# A nanobody against ribonuclease P protein component 4

Our target was ribonuclease P protein component 4 from an Altiarchaeales archaeon: MVSRRRKRKDILKEEQRKIAKERIEILMKLAEMECKRGNLEIANDLVKLARRIGMKLNVKIPKEFKRRICRKCYSYLYPGISCRVRINSNEKRVEIKCFNCGYRNYYGYGREIKERRRAKFISKSLK

Our starting nanobody was this: QVQLVESGGGSVQAGGSLRLSCAASGSISDFDAVAWFRQAPGKGREGVAVIEDGTIYADAVKGRFTISQDNAKNTLYLQMNSLKPEDTAMYYCAAVLVKLPRSLAFYAMFYNYWGQGTQVTVSS

Predicted starting complex, target first:
Amino acid sequence: MVSRRRKRKDILKEEQRKIAKERIEILMKLAEMECKRGNLEIANDLVKLARRIGMKLNVKIPKEFKRRICRKCYSYLYPGISCRVRINSNEKRVEIKCFNCGYRNYYGYGREIKERRRAKFISKSLK
Amino acid sequence: QVQLVESGGGSVQAGGSLRLSCAASGSISDFDAVAWFRQAPGKGREGVAVIEDGTIYADAVKGRFTISQDNAKNTLYLQMNSLKPEDTAMYYCAAVLVKLPRSLAFYAMFYNYWGQGTQVTVSS
């Protein structure tokens, strides 16, 4: 039956996508570690690889890493090392300026963003 | 499902030469990167040479080793000249179906397909 064969093929694709998601998570964690060590070129290349795997297997990079990737040049963003974070209270948004390309990544305020804003304040205060 | 099988290893005196071969069961040209790695006892796998958009060599083997690929024969080669005792290791063929950034090309963790290895022993 064609429908049963297509269902088994869909199950195999789902497993491949799960593996790809796990690999992407590992790569993004490695990128953070390398960025903190000062190895910015390696960190950026790890992001590049994560994006290539995601594009090849049609898997999105998880939302928790979205603000860690420059929208223009795809550099790994770590406040105080590879980017600057500023809060614009008048416009109710967060600005993340990439040090590699100068692009300003904007994100709005939200309940989910509230804790990231606090983490950025702590990081900014330490530098 | 691609399989990789190395051959051509053996024992040789320092200064000698060996040619390693890696036969692929599928089309070797479908891989985005193909490479040779080596592992000495008690050490991790280290990259030796990589073919991607061009060739990349570890500093320790530049000028002595040559990586090449014959797509018609589905075979990857490593010509090893001026062999030294420190070249003694198990040599592995590796490949991956994603283009690797250059800074990552020598890290074994990014290769998905591996041969079983062929031993190269270089005596003084």
């Amino acid at each position: 039956m064609v429908s049963r064969r297509r269902k088994r093929k869909d199950i195999l694709k789902e497993e491949q996508r799960k593996i790809a998601k796990e690999r992407i998570e590992i790569l993004m964690k490695l990128a953070e570690m390398e960025c903190k060590r000062g190895n910015l070129e390696i960190a950026n290349d790890l992001v590049k690889l994560a994006r290539r795997i995601g594009m090849k297997l049609n898997v999105k990079i998880p939302k928790e890493f979205k603000r860690r990737i420059c929208r223009k040049c795809y550099s790994y963003l770590y406040p105080g090392i590879s980017c600057r974070v500023r809060i614009n209270s008048n416009e109710k948004r967060v600005e993340i300026k990439c040090f590699n390309c100068g692009y300003r990544n904007y994100y709005g305020y939200g309940r989910e963003i509230k804790e990231r804003r606090r983490a950025k304040f702590i990081s900014k205060s330490l530098k | 499902q691609v399989q990789l099988v190395e051959s051509g290893g053996g024992s040789v005196q320092a200064g000698g030469s060996l040619r390693l071969s890696c036969a692929a069961s599928g089309s070797i040209s479908d891989f985005d990167a193909v490479a040779w790695f080596r592992q000495a006892p008690g050490k991790g796998r280290e990259g030796v040479a990589v073919i991607e958009d061009g060739t990349i060599y570890a500093d320790a083997v530049k000028g002595r080793f040559t990586i090449s690929q014959d797509n018609a024969k589905n075979t990857l080669y490593l010509q090893m000249n001026s062999l030294k005792p420190e070249d003694t290791a198990m040599y592995y063929c590796a490949a991956v179906l994603v283009k690797l950034p250059r800074s990552l090309a020598f890290y074994a963790m990014f290769y998905n397909y591996w041969g079983q290895g062929t031993q190269v022993t270089v005596s003084s």

The site lay on the target's helices, where hydrophobic L27, L30, L46, L49 and I53 sat among charged residues such as R23, D45, R52 and K56. The binder met it mainly through CDR3, while D32 in CDR1 formed a salt bridge with target K56. I number each chain sequentially, without an antibody scheme. Every structure and outcome you will hear about was computed, and none was measured.

## 1. L to F at position 104

We begin in CDR3, where L104 rested against target D45, L46 and L49. The predicted binding call for phenylalanine here was a large loss. The mutant had no reliable pose, so I can only suggest that the ring was too bulky for the space.

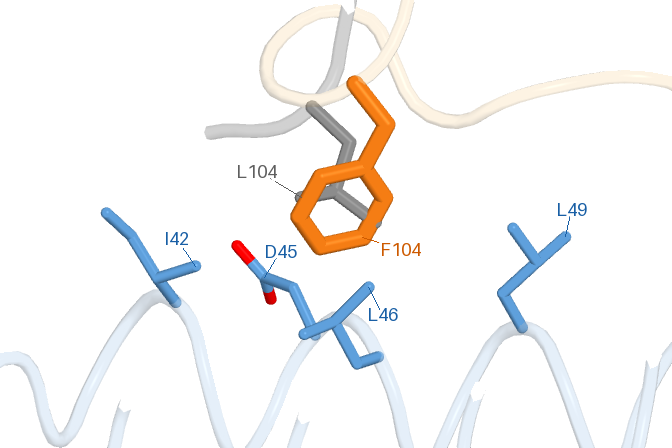
L to F at position 104 beside target D45, L46 and L49, with the old side chain gray, the new one orange and target residues blue. Each close-up shows one of several predicted models, with close polar atoms joined by dashes; the description keeps to bonds found in a majority of the models.

## 2. V to Y at position 98

Binder V98 nestled against target L49, R52 and I53. The tyrosine variant was predicted to bind far worse. It found no convincing placement, perhaps because a long aromatic side chain could not fit where a compact one had.

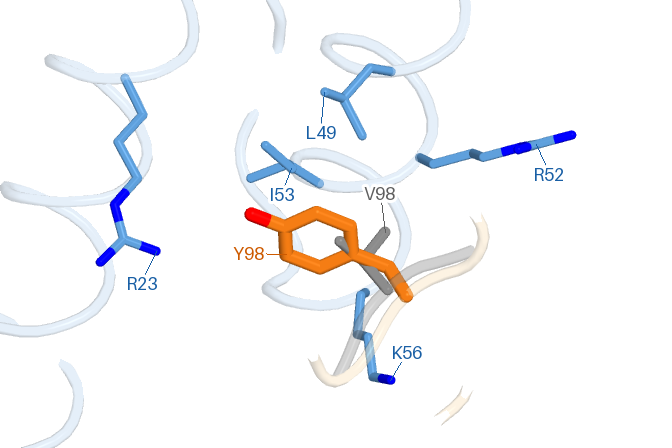
V to Y at position 98, laid onto the earlier pose, near target L49, R52 and I53.

## 3. F to L at position 110

The ring of binder F110 lay across target L27, L46 and L49. The leucine form gripped the target less tightly in the prediction. It kept L49 and gained a backbone hydrogen bond to R23, but lost the other two leucines. The smaller side chain apparently could not span the patch.

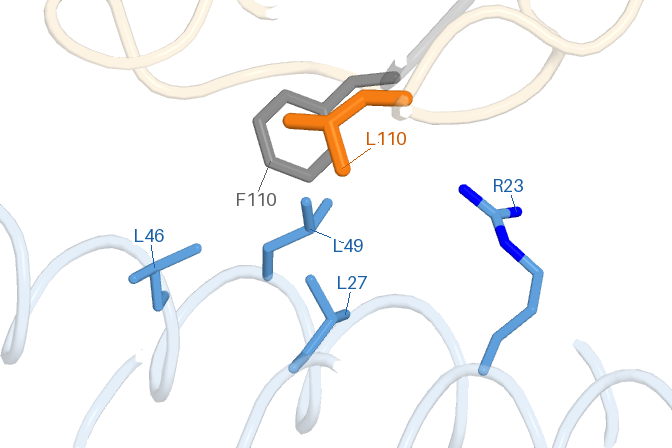
F to L at position 110, with target R23, L27, L46 and L49.

## 4. V to D at position 96

V96, in CDR3, had no lasting contact with the target. Modelled in complex, the aspartate variant was seemingly a far stronger binder, and it became the current lead.

D96 formed a salt bridge with target R23, and the backbone of binder F110 gained a hydrogen bond to the same arginine. Binder V98 traded L49 for K56, while K99 came close to the like-charged target R52. Pairing a carboxylate with R23 probably outweighed that repulsion.

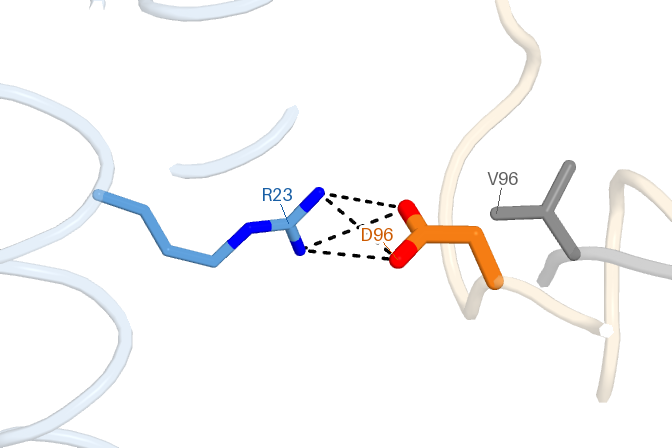
V to D at position 96, with target R23.

## 5. L to E at position 104

Back to binder L104 and its neighbours, target D45, L46 and L49. With glutamate there, engagement was expected to be severely impaired. No trustworthy pose emerged. A negative charge would plausibly be unwelcome beside two leucines and an aspartate.

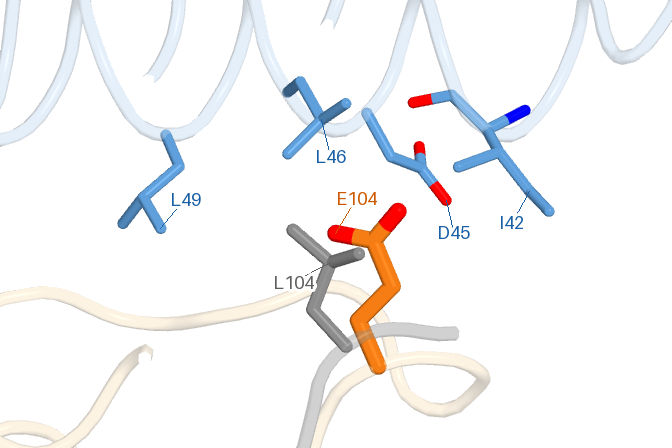
L to E at position 104, laid onto the earlier pose, near target D45, L46 and L49.

## 6. L to A at position 104

Next, the same leucine, lying against D45, L46 and L49, was trimmed to alanine. The computed call was a large loss, again without a dependable pose. With larger, charged and smaller replacements all faring badly, I infer that this spot needed both leucine's shape and its hydrophobicity.

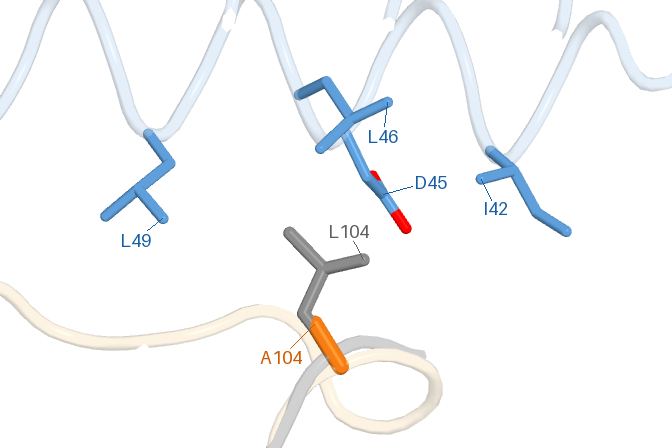
L to A at position 104, laid onto the earlier pose, near target D45, L46 and L49.

## 7. L to E at position 97

Binder L97 hydrogen-bonded to target K56 through its backbone. The glutamate variant was predicted to bind about as well as the current lead, which stayed in place. E97 kept that bond and added a salt bridge to R23. Perhaps a second acid offered little to an arginine already paired with D96.

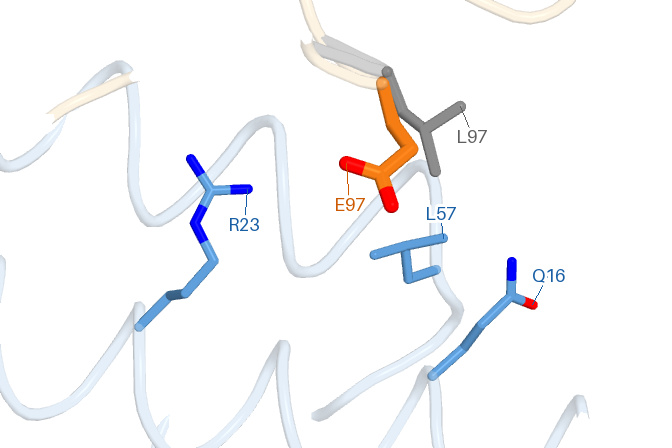
L to E at position 97, with target Q16, R23 and L57.

## 8. Y to D at position 113

Y113, at the end of CDR3, only grazed target Q16. The aspartate form held on about as tightly in the model, and was not kept. D113 made no persistent contact, suggesting that the lost touch had mattered little.

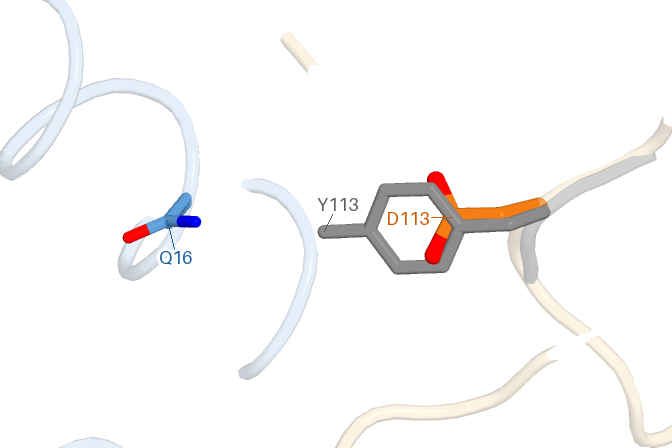
Y to D at position 113, with target Q16.

## 9. P to Y at position 101

Binder P101 sat against target D45, K48 and L49. Modelled with the target, the tyrosine variant appeared to be a far weaker binder. Its placement was uncertain. Proline restricts the backbone, so it may have been holding the loop in shape.

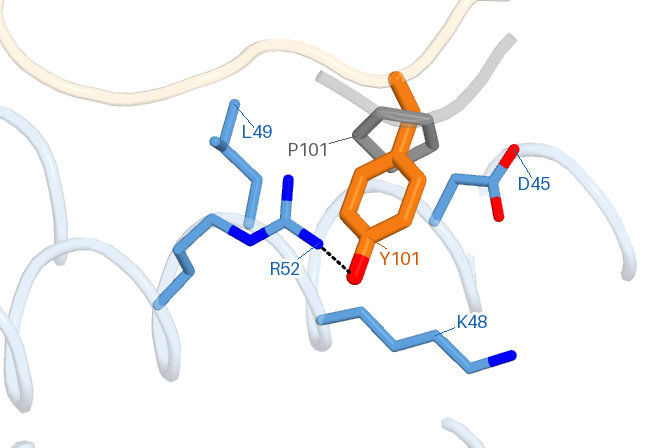
P to Y at position 101, with target D45, K48, L49 and R52.

## 10. D to W at position 96

In the current lead, D96 made the salt bridge to target R23. With tryptophan in its place, engagement was predicted to be badly impaired.

W96 leaned on target Q16 instead, and binder N112 lost R23. Binder V2 and L97 now touched target L12, and binder D30 touched target K9, which suggests a shifted pose. Neither valine nor tryptophan could supply the charge that seemed to anchor the loop here.

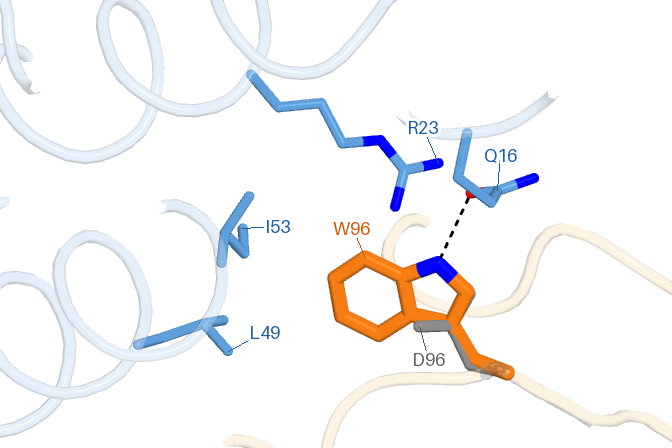
D to W at position 96, with the old binder laid onto the new pose, near target Q16, R23, L49 and I53.

## 11. N to R at position 112

N112, in CDR3, lay alongside target R23. The predicted call for arginine was no real change, so the current lead stood. R112 touched both I19 and R23, and the extra contact may have been offset by bringing two positive charges together.

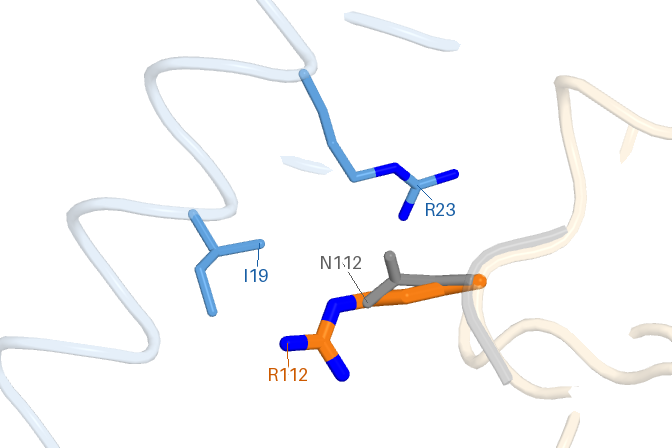
N to R at position 112, with target I19 and R23.

## 12. Y to N at position 113

We return to binder Y113 and its faint contact with target Q16. The asparagine variant was expected to bind about equally, and was set aside. Like aspartate, it found no steady partner, consistent with a position on the fringe of the interface.

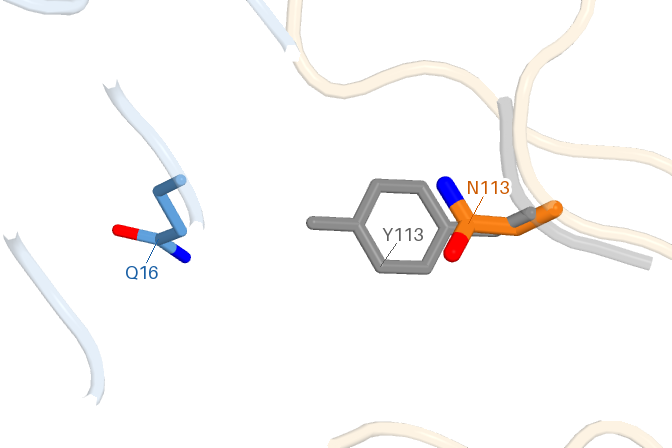
Y to N at position 113, with target Q16.

## 13. N to Q at position 112

This substitution lengthened binder N112, still resting against target R23, by one methylene. The glutamine form gripped more tightly in the prediction and became the current lead, carrying D96 with it. Q112 hydrogen-bonded to R23. It probably offered more reach than asparagine without arginine's positive charge.

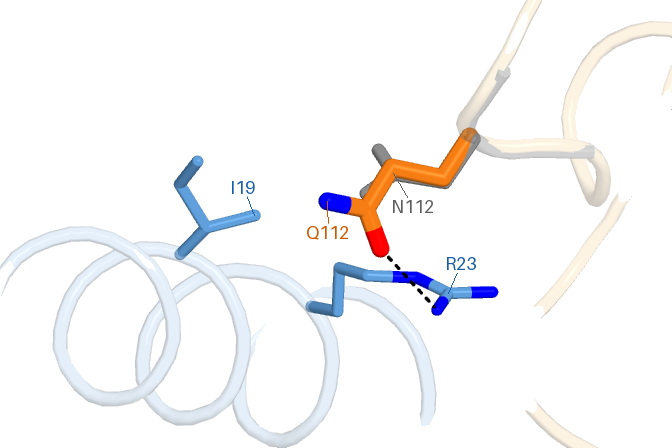
N to Q at position 112, with target I19 and R23.

## 14. P to Y at position 101

Tyrosine again replaced the proline beside target D45, K48 and L49, this time with Q112 present. Modelled in complex, this mutant looked like a far weaker binder.

Yet Y101 kept all three contacts and added R52, including a hydrogen bond. The contacts did not explain the result, though the loss of proline's rigidity would fit both attempts.

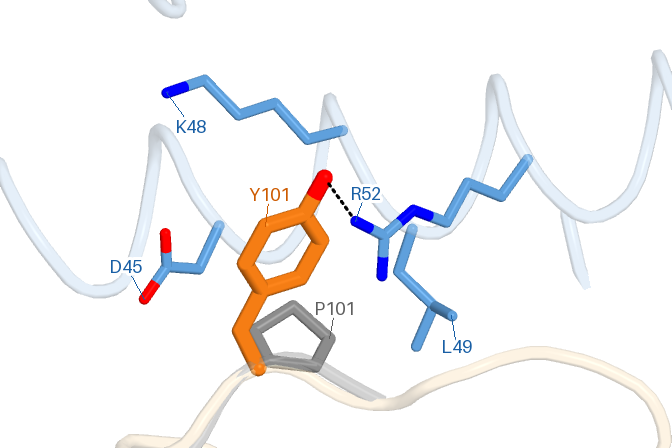
P to Y at position 101 in the Q112 background, with target D45, K48, L49 and R52.

## 15. E to Q at position 52

Over in CDR2, binder E52 had no stable contact with the target. With glutamine there, engagement was predicted to be preserved, and the current lead was unchanged. Q52 made no steady contact either, so this charge was probably too distant to matter. Elsewhere, binder Q112 settled against target R23, while K99 stopped leaning on target R52.

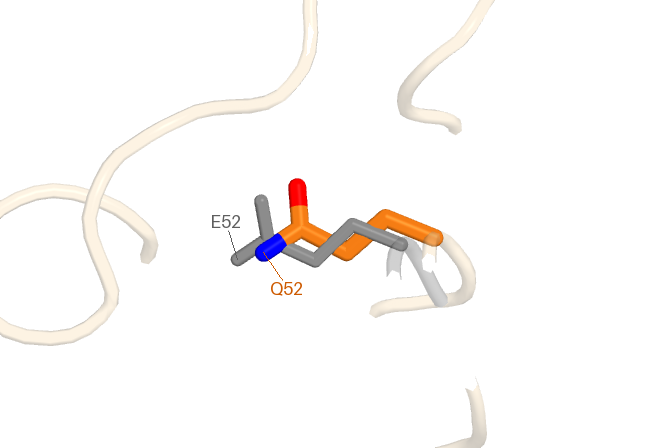
E to Q at position 52, with no target residue near enough to draw.

## 16. L to P at position 100

Binder L100 pressed against target L49. The computed call for proline was a loss. P100 merely brushed L49 and R52, and binder L104 lost its own contact with L49. Proline may have both removed hydrophobic surface and bent the loop.

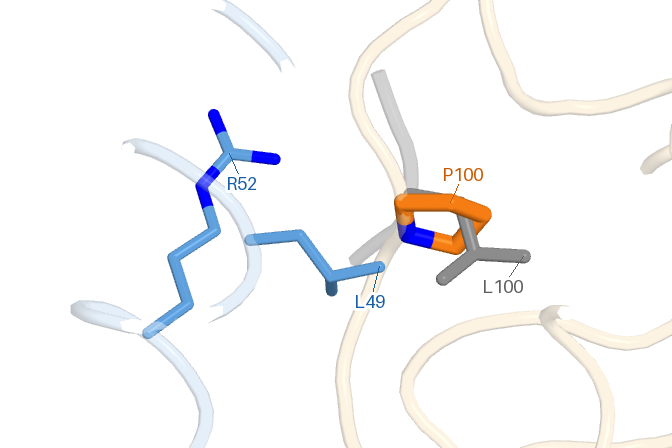
L to P at position 100, with target L49 and R52.

## What this target wants

The best design was mutant 13, carrying V to D at position 96 and N to Q at position 112: QVQLVESGGGSVQAGGSLRLSCAASGSISDFDAVAWFRQAPGKGREGVAVIEDGTIYADAVKGRFTISQDNAKNTLYLQMNSLKPEDTAMYYCAADLVKLPRSLAFYAMFYQYWGQGTQVTVSS

It was predicted to bind far better than the starting nanobody, with a confidently modelled interface.

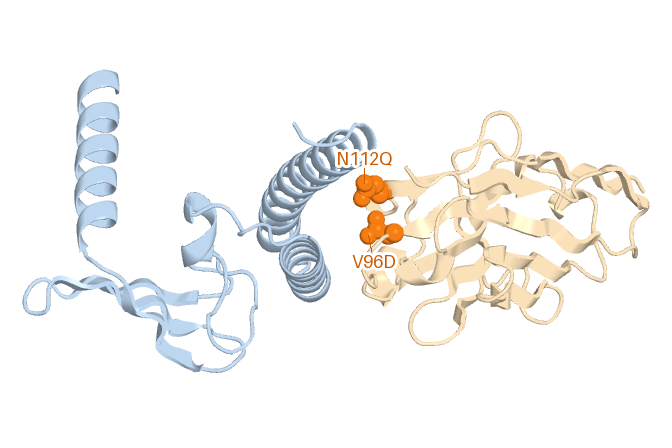
The whole final complex, with the target pale blue, the binder pale orange and the side chains that differ from the start as orange spheres.

So what should you take away? The predictions favored a close hydrophobic fit around target L46 and L49: leucine at binder positions 100 and 104, proline at 101, and phenylalanine at 110 reaching to L27. They also favored compact valine at 98, against R52, I53 and K56.

Beside that core, they favored polar partners for target R23, namely aspartate at 96 and glutamine at 112. Binder D32 paired with K56, S103 with D45, and the K99 backbone with R52, while M109 covered L30, though none of these four was varied.

The predictions argued against bulky aromatics at 96, 98, 101 and 104, against shrinking 104 or 110, against an acid at 104, and against proline at 100. The substitutions tried at binder positions 52, 97 and 113 made little difference. And as tyrosine at 101 showed, more contacts alone did not make a better predicted binder.